Mutating an antibody Fv against nuclear transport factor 2

The starting design is an antibody Fv that sits mainly against a helix near the N-terminus of its target, nuclear transport factor 2 from Hexamita inflata.

Target: MNFDTLAQQFTQFYYSVFSVRQQRVTLINNYMPQCNAVYNGRLYKDHAGLNQLFSARFALGDLQINPTSICACPAGDAVMINVLGNLVEQTGLRAIFSQSFLLVGDGAGNFSIMSDIFAIEMLPEVQQQQMQ

Starting design: VH: QVQLQQSDAELVKPGASVKISCKASGYTNNYYSLHWVKQKPEQGLEWIGYIFPNKGVTKYNEKFKGKATLTADKSSSTAYMQLNSLTSEDSAVYFCKMWLEDYWGQGTTLTVSS VL: DIVMTQSQKFMSTSLGNRVSVTCKASQNVNSNLAWFQQKPGQSPKTLIYSASKRQSGVPDRFTGSGSGTDFTLTINNVQSEDLAEYFCQQENLLPYTFGGGTKLEIK

Here is the predicted structure of the unmutated complex.
């Protein structure tokens, strides 16, 4: 198993879908039925939680996502992936982010997301505008 | 071992369309992408776009939007690139490639001639 | 689009020598840089990915170095089978872009 190759391929796929607001909810099919997604400290459990997250709570539009660091580590039969990067939202709003995934395999080369930790921080100028 | 087998060379007239195939065998990861690359004789390489065959998601180089359409048939593990409104500028060798792996198709030569 | 520049289009050397092929990006591409070898009439072959990591099966006389905007492919102990064209490609930001290539001749 080449963990670096899996991490690169997975993150290319994930962010290619995540970046399109209309398609974002389709990512649910890539998560385990019993999964945890934590966005800025708030837990969204299972596919029902993810539907709430992708359909409503994560309200950013289309994104340009630029991963700057992608690392992978084996965890038994699972793979831990850590991503650092930045993004620009369609209105020009800019942010930095980190995201960690735990991918679990089915033994046949298919991987699904069991855990997802996403932290995003808006740049100060944009945050100041939003609070006004 | 992974293999990418492309369709045979094509000779077509200007204004026509062509569909080039790329069949993948031996790969099991559900997140792989297939990239398409254009190489004109004695010139460099241009990235056309990619498709995730198992998901159907695509991305295109803006230069090729409207010119190229990428599709895939998941059941046959075959990706396709259709090129429309062909001109002599489209004469090239076209490669499919699995990203980050050393798996390239053998190339498909397209000749657009009057 | 990020422009990838290979300033030397042609290079000539002798068997056993060391050669360096350079590639410059118009903006920071971190380490998201690949090197390919293409022999006449063949598909490209990946030599180096992530700027410095050798693809499986690539001889250790091929090494990649650099980060940011300046990258080098070094070929030590040049062999006759190294007669080829060498391309860099950035894979940092879409659209992915290639250098113009460097043709290596062996005297």
């Amino acid at each position: 198993m080449n963990f670096d190759t899996l991490a690169q391929q997975f993150t290319q796929f994930y962010y290619s879908v995540f970046s399109v607001r209309q398609q974002r909810v389709t990512l649910i099919n890539n998560y385990m039925p019993q999964c945890n997604a934590v966005y800025n400290g708030r837990l969204y459990k299972d596919h029902a939680g993810l539907n709430q997250l992708f359909s409503a709570r994560f309200a950013l539009g289309d994104l340009q996502i630029n991963p700057t660091s992608i690392c992978a580590c084996p965890a038994g039969d699972a793979v831990m992936i850590n991503v650092l990067g930045n993004l620009v939202e369609q209105t020009g709003l800019r942010a930095i982010f980190s995201q960690s995934f735990l991918l679990v395999g089915d033994g046949a080369g298919n991987f699904s997301i069991m855990s997802d930790i996403f932290a995003i921080e808006m740049l100060p100028e944009v945050q100041q505008q939003q609070m006004q | 071992q992974v293999q990418l087998q492309q369709s045979d060379a094509e000779l077509v007239k200007p204004g026509a369309s062509v569909k080039i195939s790329c069949k993948a065998s031996g790969y099991t990861n559900n997140y792989y992408s297939l990239h398409w690359v254009k190489q004109k004789p004695e010139q460099g390489l241009e990235w056309i776009g990619y498709i995730f065959p198992n998901k159907g998601v695509t991305k295109y180089n803006e230069k090729f939007k409207g010119k190229a359409t990428l599709t895939a048939d998941k059941s046959s593990s075959t990706a396709y690139m259709q090129l429309n409104s062909l001109t002599s500028e489209d004469s090239a060798v076209y490669f499919c490639k699995m990203w980050l792996e050393d798996y390239w198709g053998q190339g498909t030569t397209l000749t657009v001639s009057s | 689009d990020i422009v990838m520049t290979q300033s030397q289009k042609f290079m000539s050397t002798s068997l056993g020598n060391r050669v360096s092929v350079t590639c410059k990006a118009s903006q920071n591409v971190n380490s998201n840089l690949a090197w390919f070898q293409q022999k006449p009439g063949q598909s490209p072959k990946t030599l180096i990915y992530s700027a410095s990591k050798r693809q499986s099966g690539v001889p250790d006389r091929f090494t990649g170095s650099g980060s940011g905007t300046d990258f080098t492919l070094t070929i030590n102990n040049v062999q006759s089978e190294d007669l080829a064209e060498y391309f860099c490609q950035q894979e940092n930001l879409l659209p992915y872009t290639f250098g113009g290539g460097t043709k290596l001749e062996i005297k």

Numbering is sequential along each chain, with binder residues marked heavy or light. All structures here are computed, so every binding outcome is a prediction, not a measurement.

Heavy Tyr31 lies against target Gln9, Phe10, Phe13 and Phe111, while heavy Asn29 hydrogen-bonds to target Gln9. The second heavy loop covers target Gln12, Phe13 and Val17, and the third meets target Thr5, Gln8 and Gln12. Heavy Ser33 and light Tyr96 both hydrogen-bond to target Gln12.

1. Heavy Asn29 touches target Leu6 and hydrogen-bonds to Gln9, and heavy Lys55 rests on target Phe13. Does heavy N29F with heavy K55F enhance binding? Result: No, predicted binding falls sharply. The variant has no reliable placement. Losing the Gln9 bond may contribute, but this trial cannot separate the mutations.

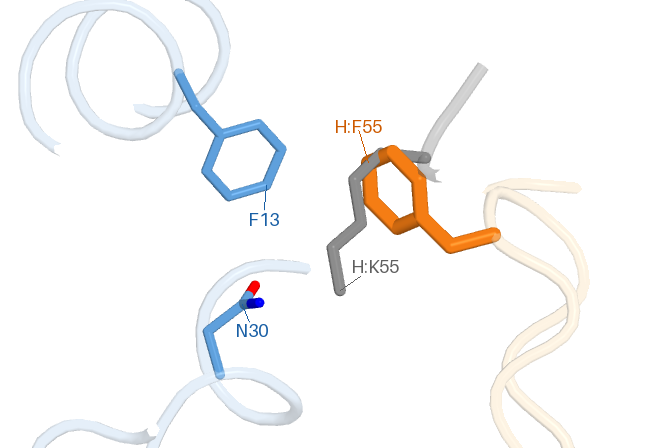
Heavy K55F near target Phe13 and Asn30, with the old side chain gray, the new one orange and target residues blue. These views use one predicted model apiece and draw its polar contacts as dashes; the discussion ignores those that don't recur across predictions.

2. Heavy Lys55 contacts target Phe13, and heavy Trp99 contacts target Gln8 and Gln12. Suppose heavy K55F and W99L were introduced: what would happen to binding? Result: It is predicted to improve greatly, and both mutations enter the running best. Heavy Phe55 lies against target Phe13, while heavy Leu99 only grazes target Gln9 and Gln12. Heavy Asn29 now reaches target Phe111, and heavy Tyr31 and Tyr50 gain hydrogen bonds to target Asn30 and Ser16, respectively. Aromatic pairing, relief from tryptophan's bulk or both may improve the fit.

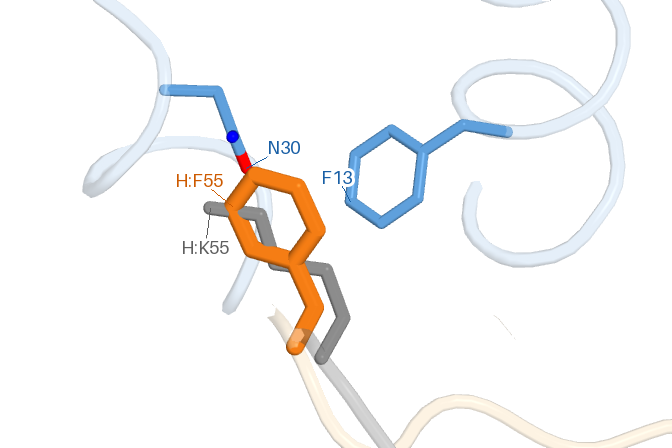
Heavy K55F beside target Phe13 and Asn30.

3. Light Leu93 leans on target Gln64. How does binding shift, if at all, with light L93N? Result: Predicted binding hardly shifts, so the running best stays. Light Asn93 brushes target Gln64 and Asn66, suggesting that the leucine's contact adds little.

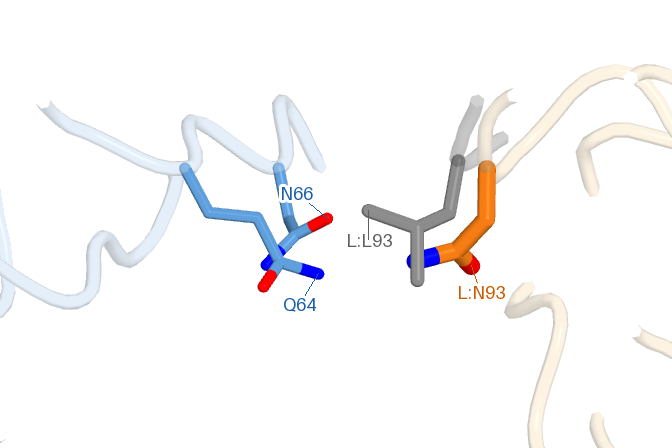
Light L93N beside target Gln64 and Asn66.

4. Heavy Tyr31 touches target Gln9, Phe10, Phe13 and Phe111, hydrogen-bonding to target Asn30 and the Phe111 backbone. Heavy Phe55 meets target Phe13. Does heavy Y31F with F55N enhance binding? Result: No, modelled binding is much weaker. Heavy Phe31 keeps the aromatic contacts but loses target Gln9 and both hydrogen bonds. Heavy Asn55 skims target Phe13 and Val17. Heavy Phe52 gains target Ser16, but heavy Tyr50 and Lys59 lose their links to it, and heavy Val57 leaves target Val17. The missing hydroxyl, the missing ring or both may be responsible.

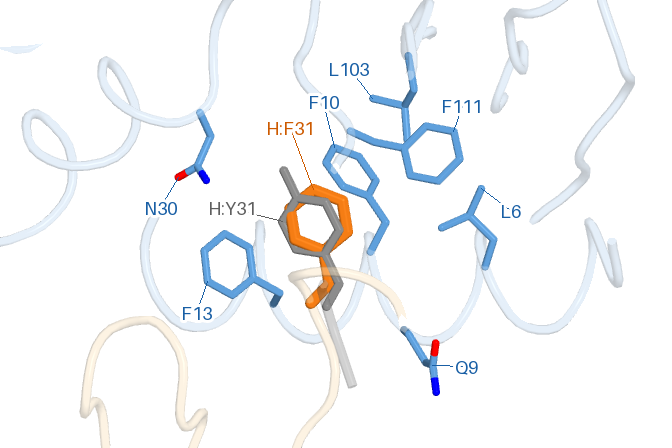
Heavy Y31F among target Gln9, Phe10, Phe13, Asn30 and Phe111.

5. Heavy Tyr31 and Phe55 hold those same contacts around target Phe13. Suppose heavy Y31D and F55N were introduced: what would follow? Result: Binding is expected to weaken greatly, and no dependable pose emerges. Small polar side chains, one of them charged, probably suit this aromatic patch poorly.

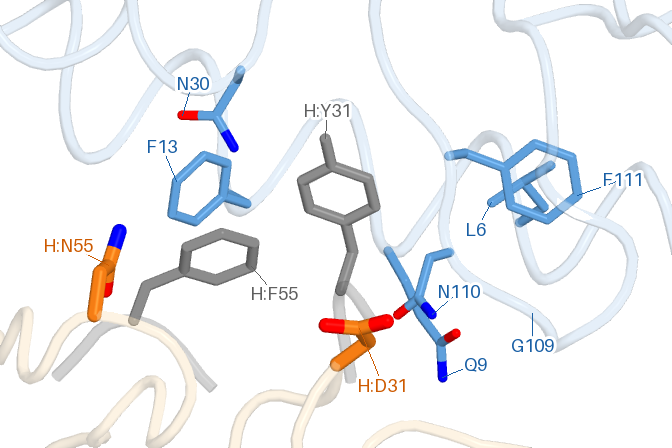
Heavy Y31D and F55N, laid onto the earlier design's pose, near target Gln9, Phe13, Asn30 and Phe111.

6. Heavy Asn29 touches target Leu6 and Phe111 and hydrogen-bonds to Gln9, while light Tyr96 bonds to target Gln12. How does binding shift, if at all, with heavy N29H and light Y96L? Result: It shifts far downward in the prediction, leaving the placement uncertain. Either hydrogen bond could matter, since both mutations replace a partner of a target glutamine.

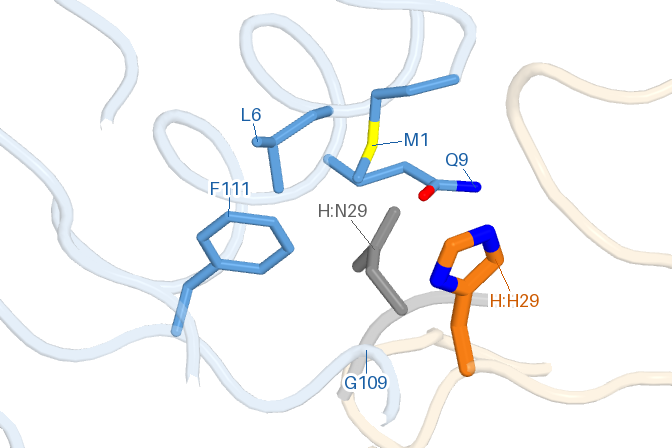
Heavy N29H, laid onto the earlier design's pose, near target Leu6, Gln9 and Phe111.

7. Light Asn92 hydrogen-bonds to target Asn66. Does light N92Y enhance binding? Result: No, computed binding is essentially unaltered, and the mutation is dropped. The tyrosine rests against target Asn66, perhaps trading a hydrogen bond for packing of similar worth.

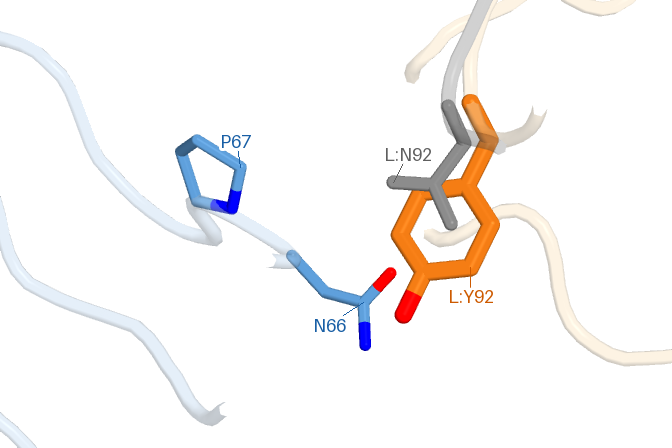
Light N92Y beside target Asn66 and Pro67.

8. Heavy Phe52 covers target Gln12 and Phe13, and light Leu93 touches target Gln64. Suppose heavy F52L and light L93H were introduced: what would happen? Result: Binding is predicted to weaken substantially. Heavy Leu52 keeps only target Phe13, and light His93 makes no lasting contact. Heavy Val57 and Lys59 lose target Val17 and Ser16, respectively, though light Tyr49 gains target Asp4. Removing the ring may loosen the second heavy loop, but the histidine could also contribute.

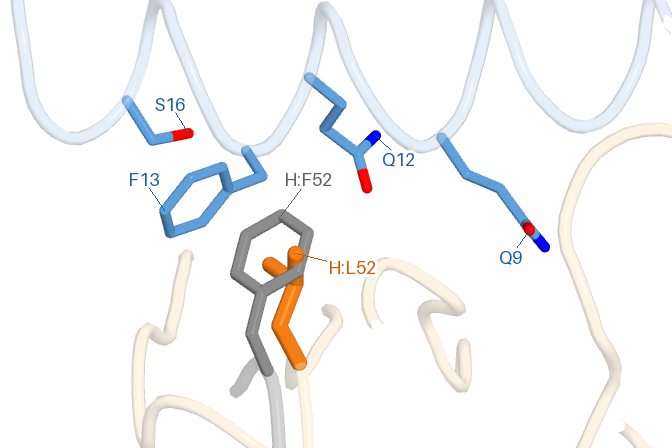
Heavy F52L beside target Gln9, Gln12, Phe13 and Ser16.

9. Heavy Asn29 sits against target Leu6 and Phe111 while bonding to Gln9. How does binding shift, if at all, with heavy N29Y alone? Result: Predicted binding drops steeply, with no convincing pose. This single mutation suggests that the site needs a compact hydrogen-bonding side chain, which would also fit trials 1 and 6.

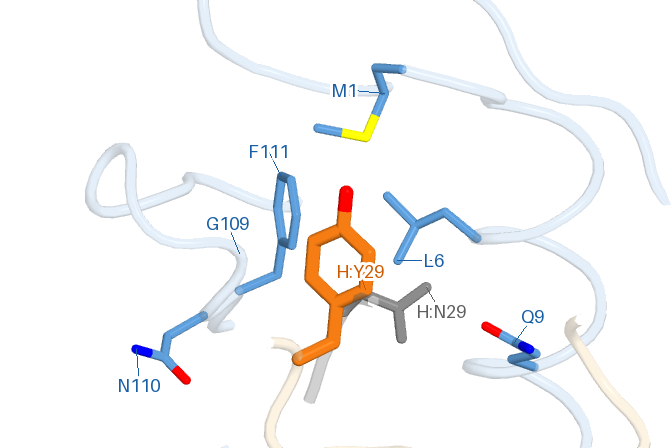
Heavy N29Y, laid onto the earlier design's pose, near target Leu6, Gln9 and Phe111.

10. Heavy Leu100 contacts target Gln8. Does heavy L100N enhance binding? Result: Yes, predicted binding improves, and L100N joins K55F and W99L in the running best. Heavy Asn100 touches the same glutamine, so the contacts do not explain the gain. An amide may simply suit these polar surroundings better.

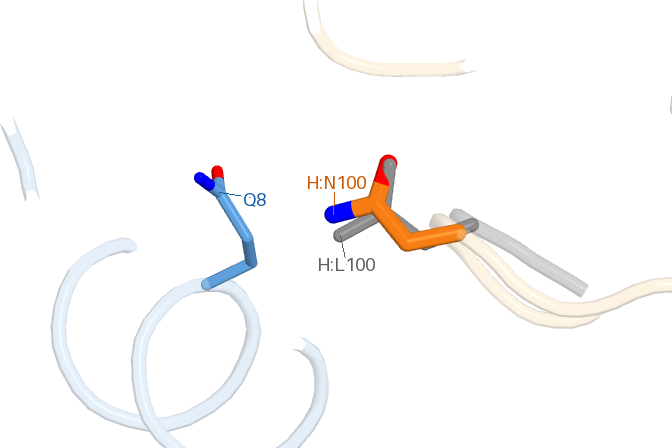
Heavy L100N beside target Gln8.

11. Heavy Phe55 lies against target Phe13. Suppose heavy F55Y were introduced: what would happen to binding? Result: Little change is predicted, and phenylalanine stays. Heavy Tyr55 keeps that contact and adds a hydrogen bond to target Asn30. The bond may only repay the cost of stripping water from the hydroxyl.

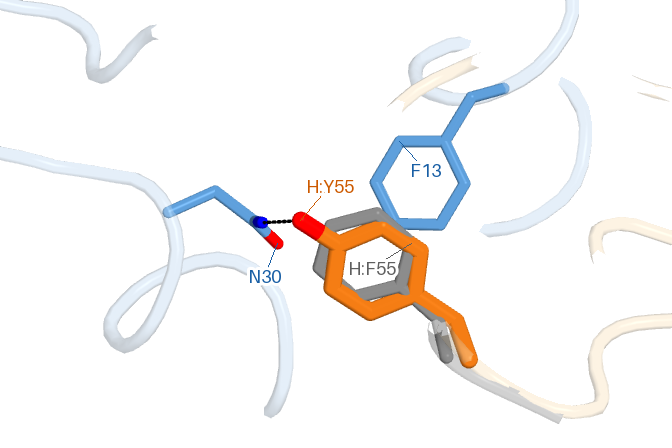
Heavy F55Y beside target Phe13 and Asn30.

12. Heavy Ser33 hydrogen-bonds to target Gln12, and heavy Leu99 grazes target Gln9 and Gln12. How does binding shift, if at all, with heavy S33A and L99F? Result: Modelled binding stays about level, so neither is kept. Heavy Ala33 scarcely reaches target Gln12, while heavy Phe99 contacts target Gln8, Gln9 and Gln12 and bonds to Gln9 through its own backbone. Heavy His35 gains a hydrogen bond to target Gln12, and heavy Lys59 one to the target Ser16 backbone. These gains may offset the lost serine bond.

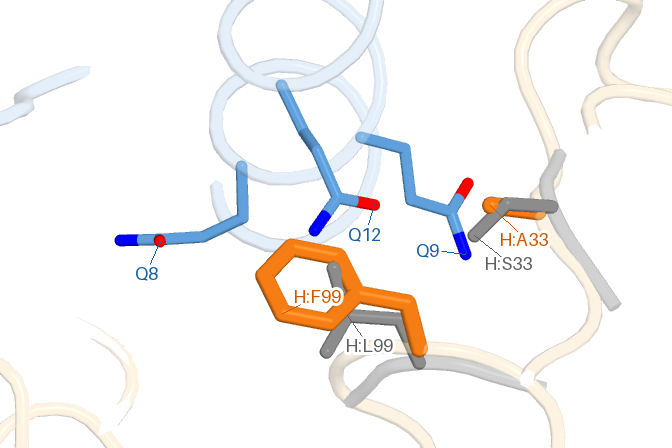
Heavy L99F and S33A beside target Gln8, Gln9 and Gln12.

13. Heavy Asn29 engages target Leu6, Gln9 and Phe111, and heavy Lys59 touches target Ser16. Does heavy N29L with K59L enhance binding? Result: No, computed binding is greatly reduced, and the pose is unresolved. Leucine is near asparagine's size but lacks its amide, hinting again that the Gln9 bond matters, although K59L may share the blame.

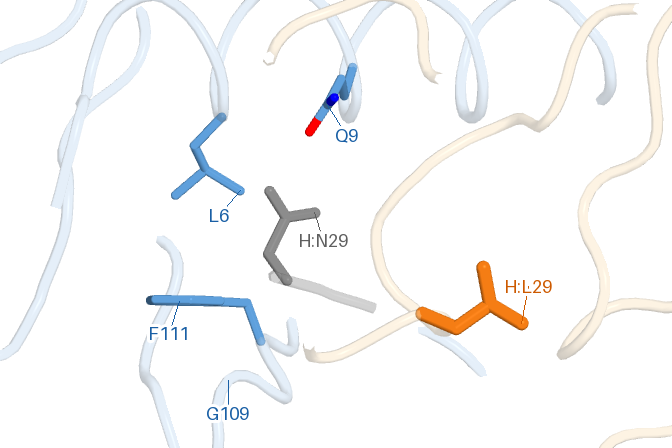
Heavy N29L, laid onto the earlier design's pose, near target Leu6, Gln9 and Phe111.

14. Heavy Phe52 covers target Gln12 and Phe13, while light Asn92 now only brushes target Asn66. Suppose heavy F52W and light N92H were introduced: what would follow? Result: Binding is expected to be far weaker, with no trustworthy placement. Since light position 92 tolerates tyrosine in trial 7, crowding by tryptophan is the likelier cause, though unproven.

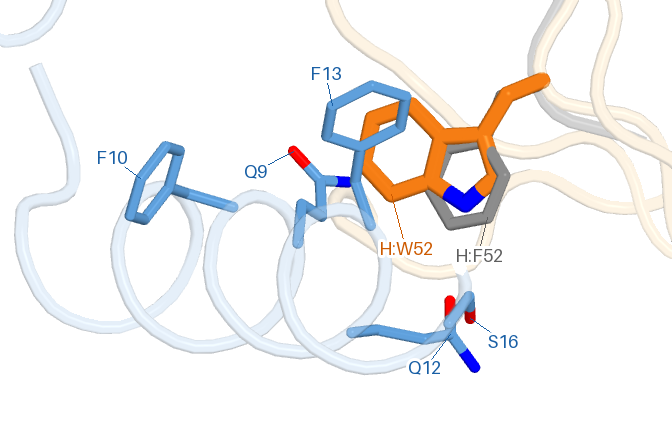
Heavy F52W, laid onto the earlier design's pose, near target Gln12, Phe13 and Ser16.

15. Heavy Phe52 rests on target Gln12 and Phe13, and light Ser50 skims target Gln8. How does binding shift, if at all, with heavy F52H and light S50K? Result: Predicted binding shifts downward, and the Fv sits differently. Heavy His52 hydrogen-bonds to target Glu89 and Thr91 and touches target Leu93, while light Lys50 forms a salt bridge with target Asp62. These contacts apparently fail to make up for the original fit.

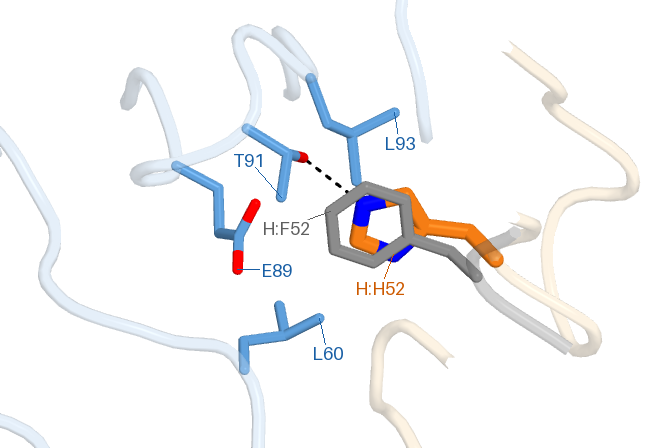
Heavy F52H, with the old binder laid onto the new pose, near target Leu60, Glu89, Thr91 and Leu93.

16. Heavy Val57 nestles against target Phe13 and Val17. Does heavy V57Y enhance binding? Result: No, predicted binding falls heavily, and the variant cannot be placed with confidence. Tyrosine is probably too large for this hydrophobic spot.

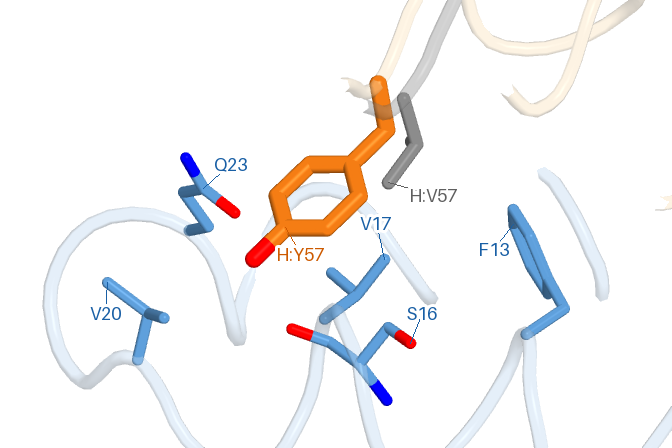
Heavy V57Y, laid onto the earlier design's pose, near target Phe13, Ser16, Val17 and Val20.

The overall best design carries heavy K55F, W99L and L100N. It is predicted to bind far better than the start, with moderate confidence in its modelled interface.

Final design: VH: QVQLQQSDAELVKPGASVKISCKASGYTNNYYSLHWVKQKPEQGLEWIGYIFPNFGVTKYNEKFKGKATLTADKSSSTAYMQLNSLTSEDSAVYFCKMLNEDYWGQGTTLTVSS VL: DIVMTQSQKFMSTSLGNRVSVTCKASQNVNSNLAWFQQKPGQSPKTLIYSASKRQSGVPDRFTGSGSGTDFTLTINNVQSEDLAEYFCQQENLLPYTFGGGTKLEIK

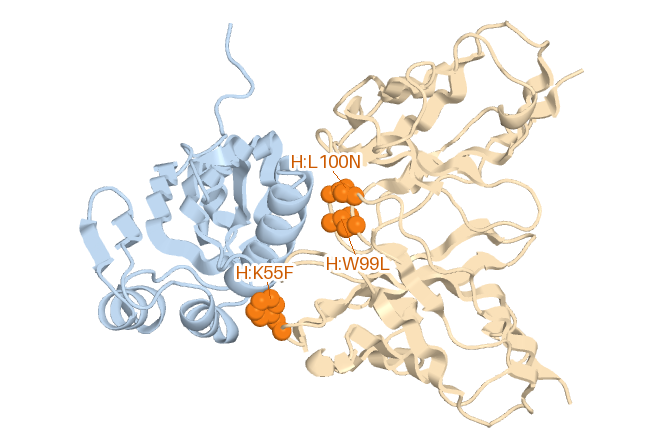
The whole final complex, with the target pale blue, the binder pale orange and side chains that differ from the start as orange spheres.

The predictions favor aromatic cover around target Phe13: tyrosine at heavy 31, which also reaches target Phe10, Asn30 and Phe111, phenylalanine at heavy 52, and phenylalanine or tyrosine at heavy 55. A compact valine at heavy 57 extends that cover to target Val17.

Around this patch they favor polar partners: heavy Asn29 for target Gln9, heavy Asn100 for target Gln8, heavy Tyr50 for target Ser16, and hydrogen bonds to target Gln12, here from heavy Ser33 and light Tyr96. Heavy 99 accepts leucine, or phenylalanine alongside heavy Ala33, while the single mutations at light 92 and 93 make little difference.

The predictions argue most directly against tyrosine at heavy 29 or 57. Other replacements of heavy Asn29, Tyr31 or Phe52, asparagine at heavy 55, and leucine at heavy 59 or light 96 also look unfavorable, though that evidence comes from paired mutations.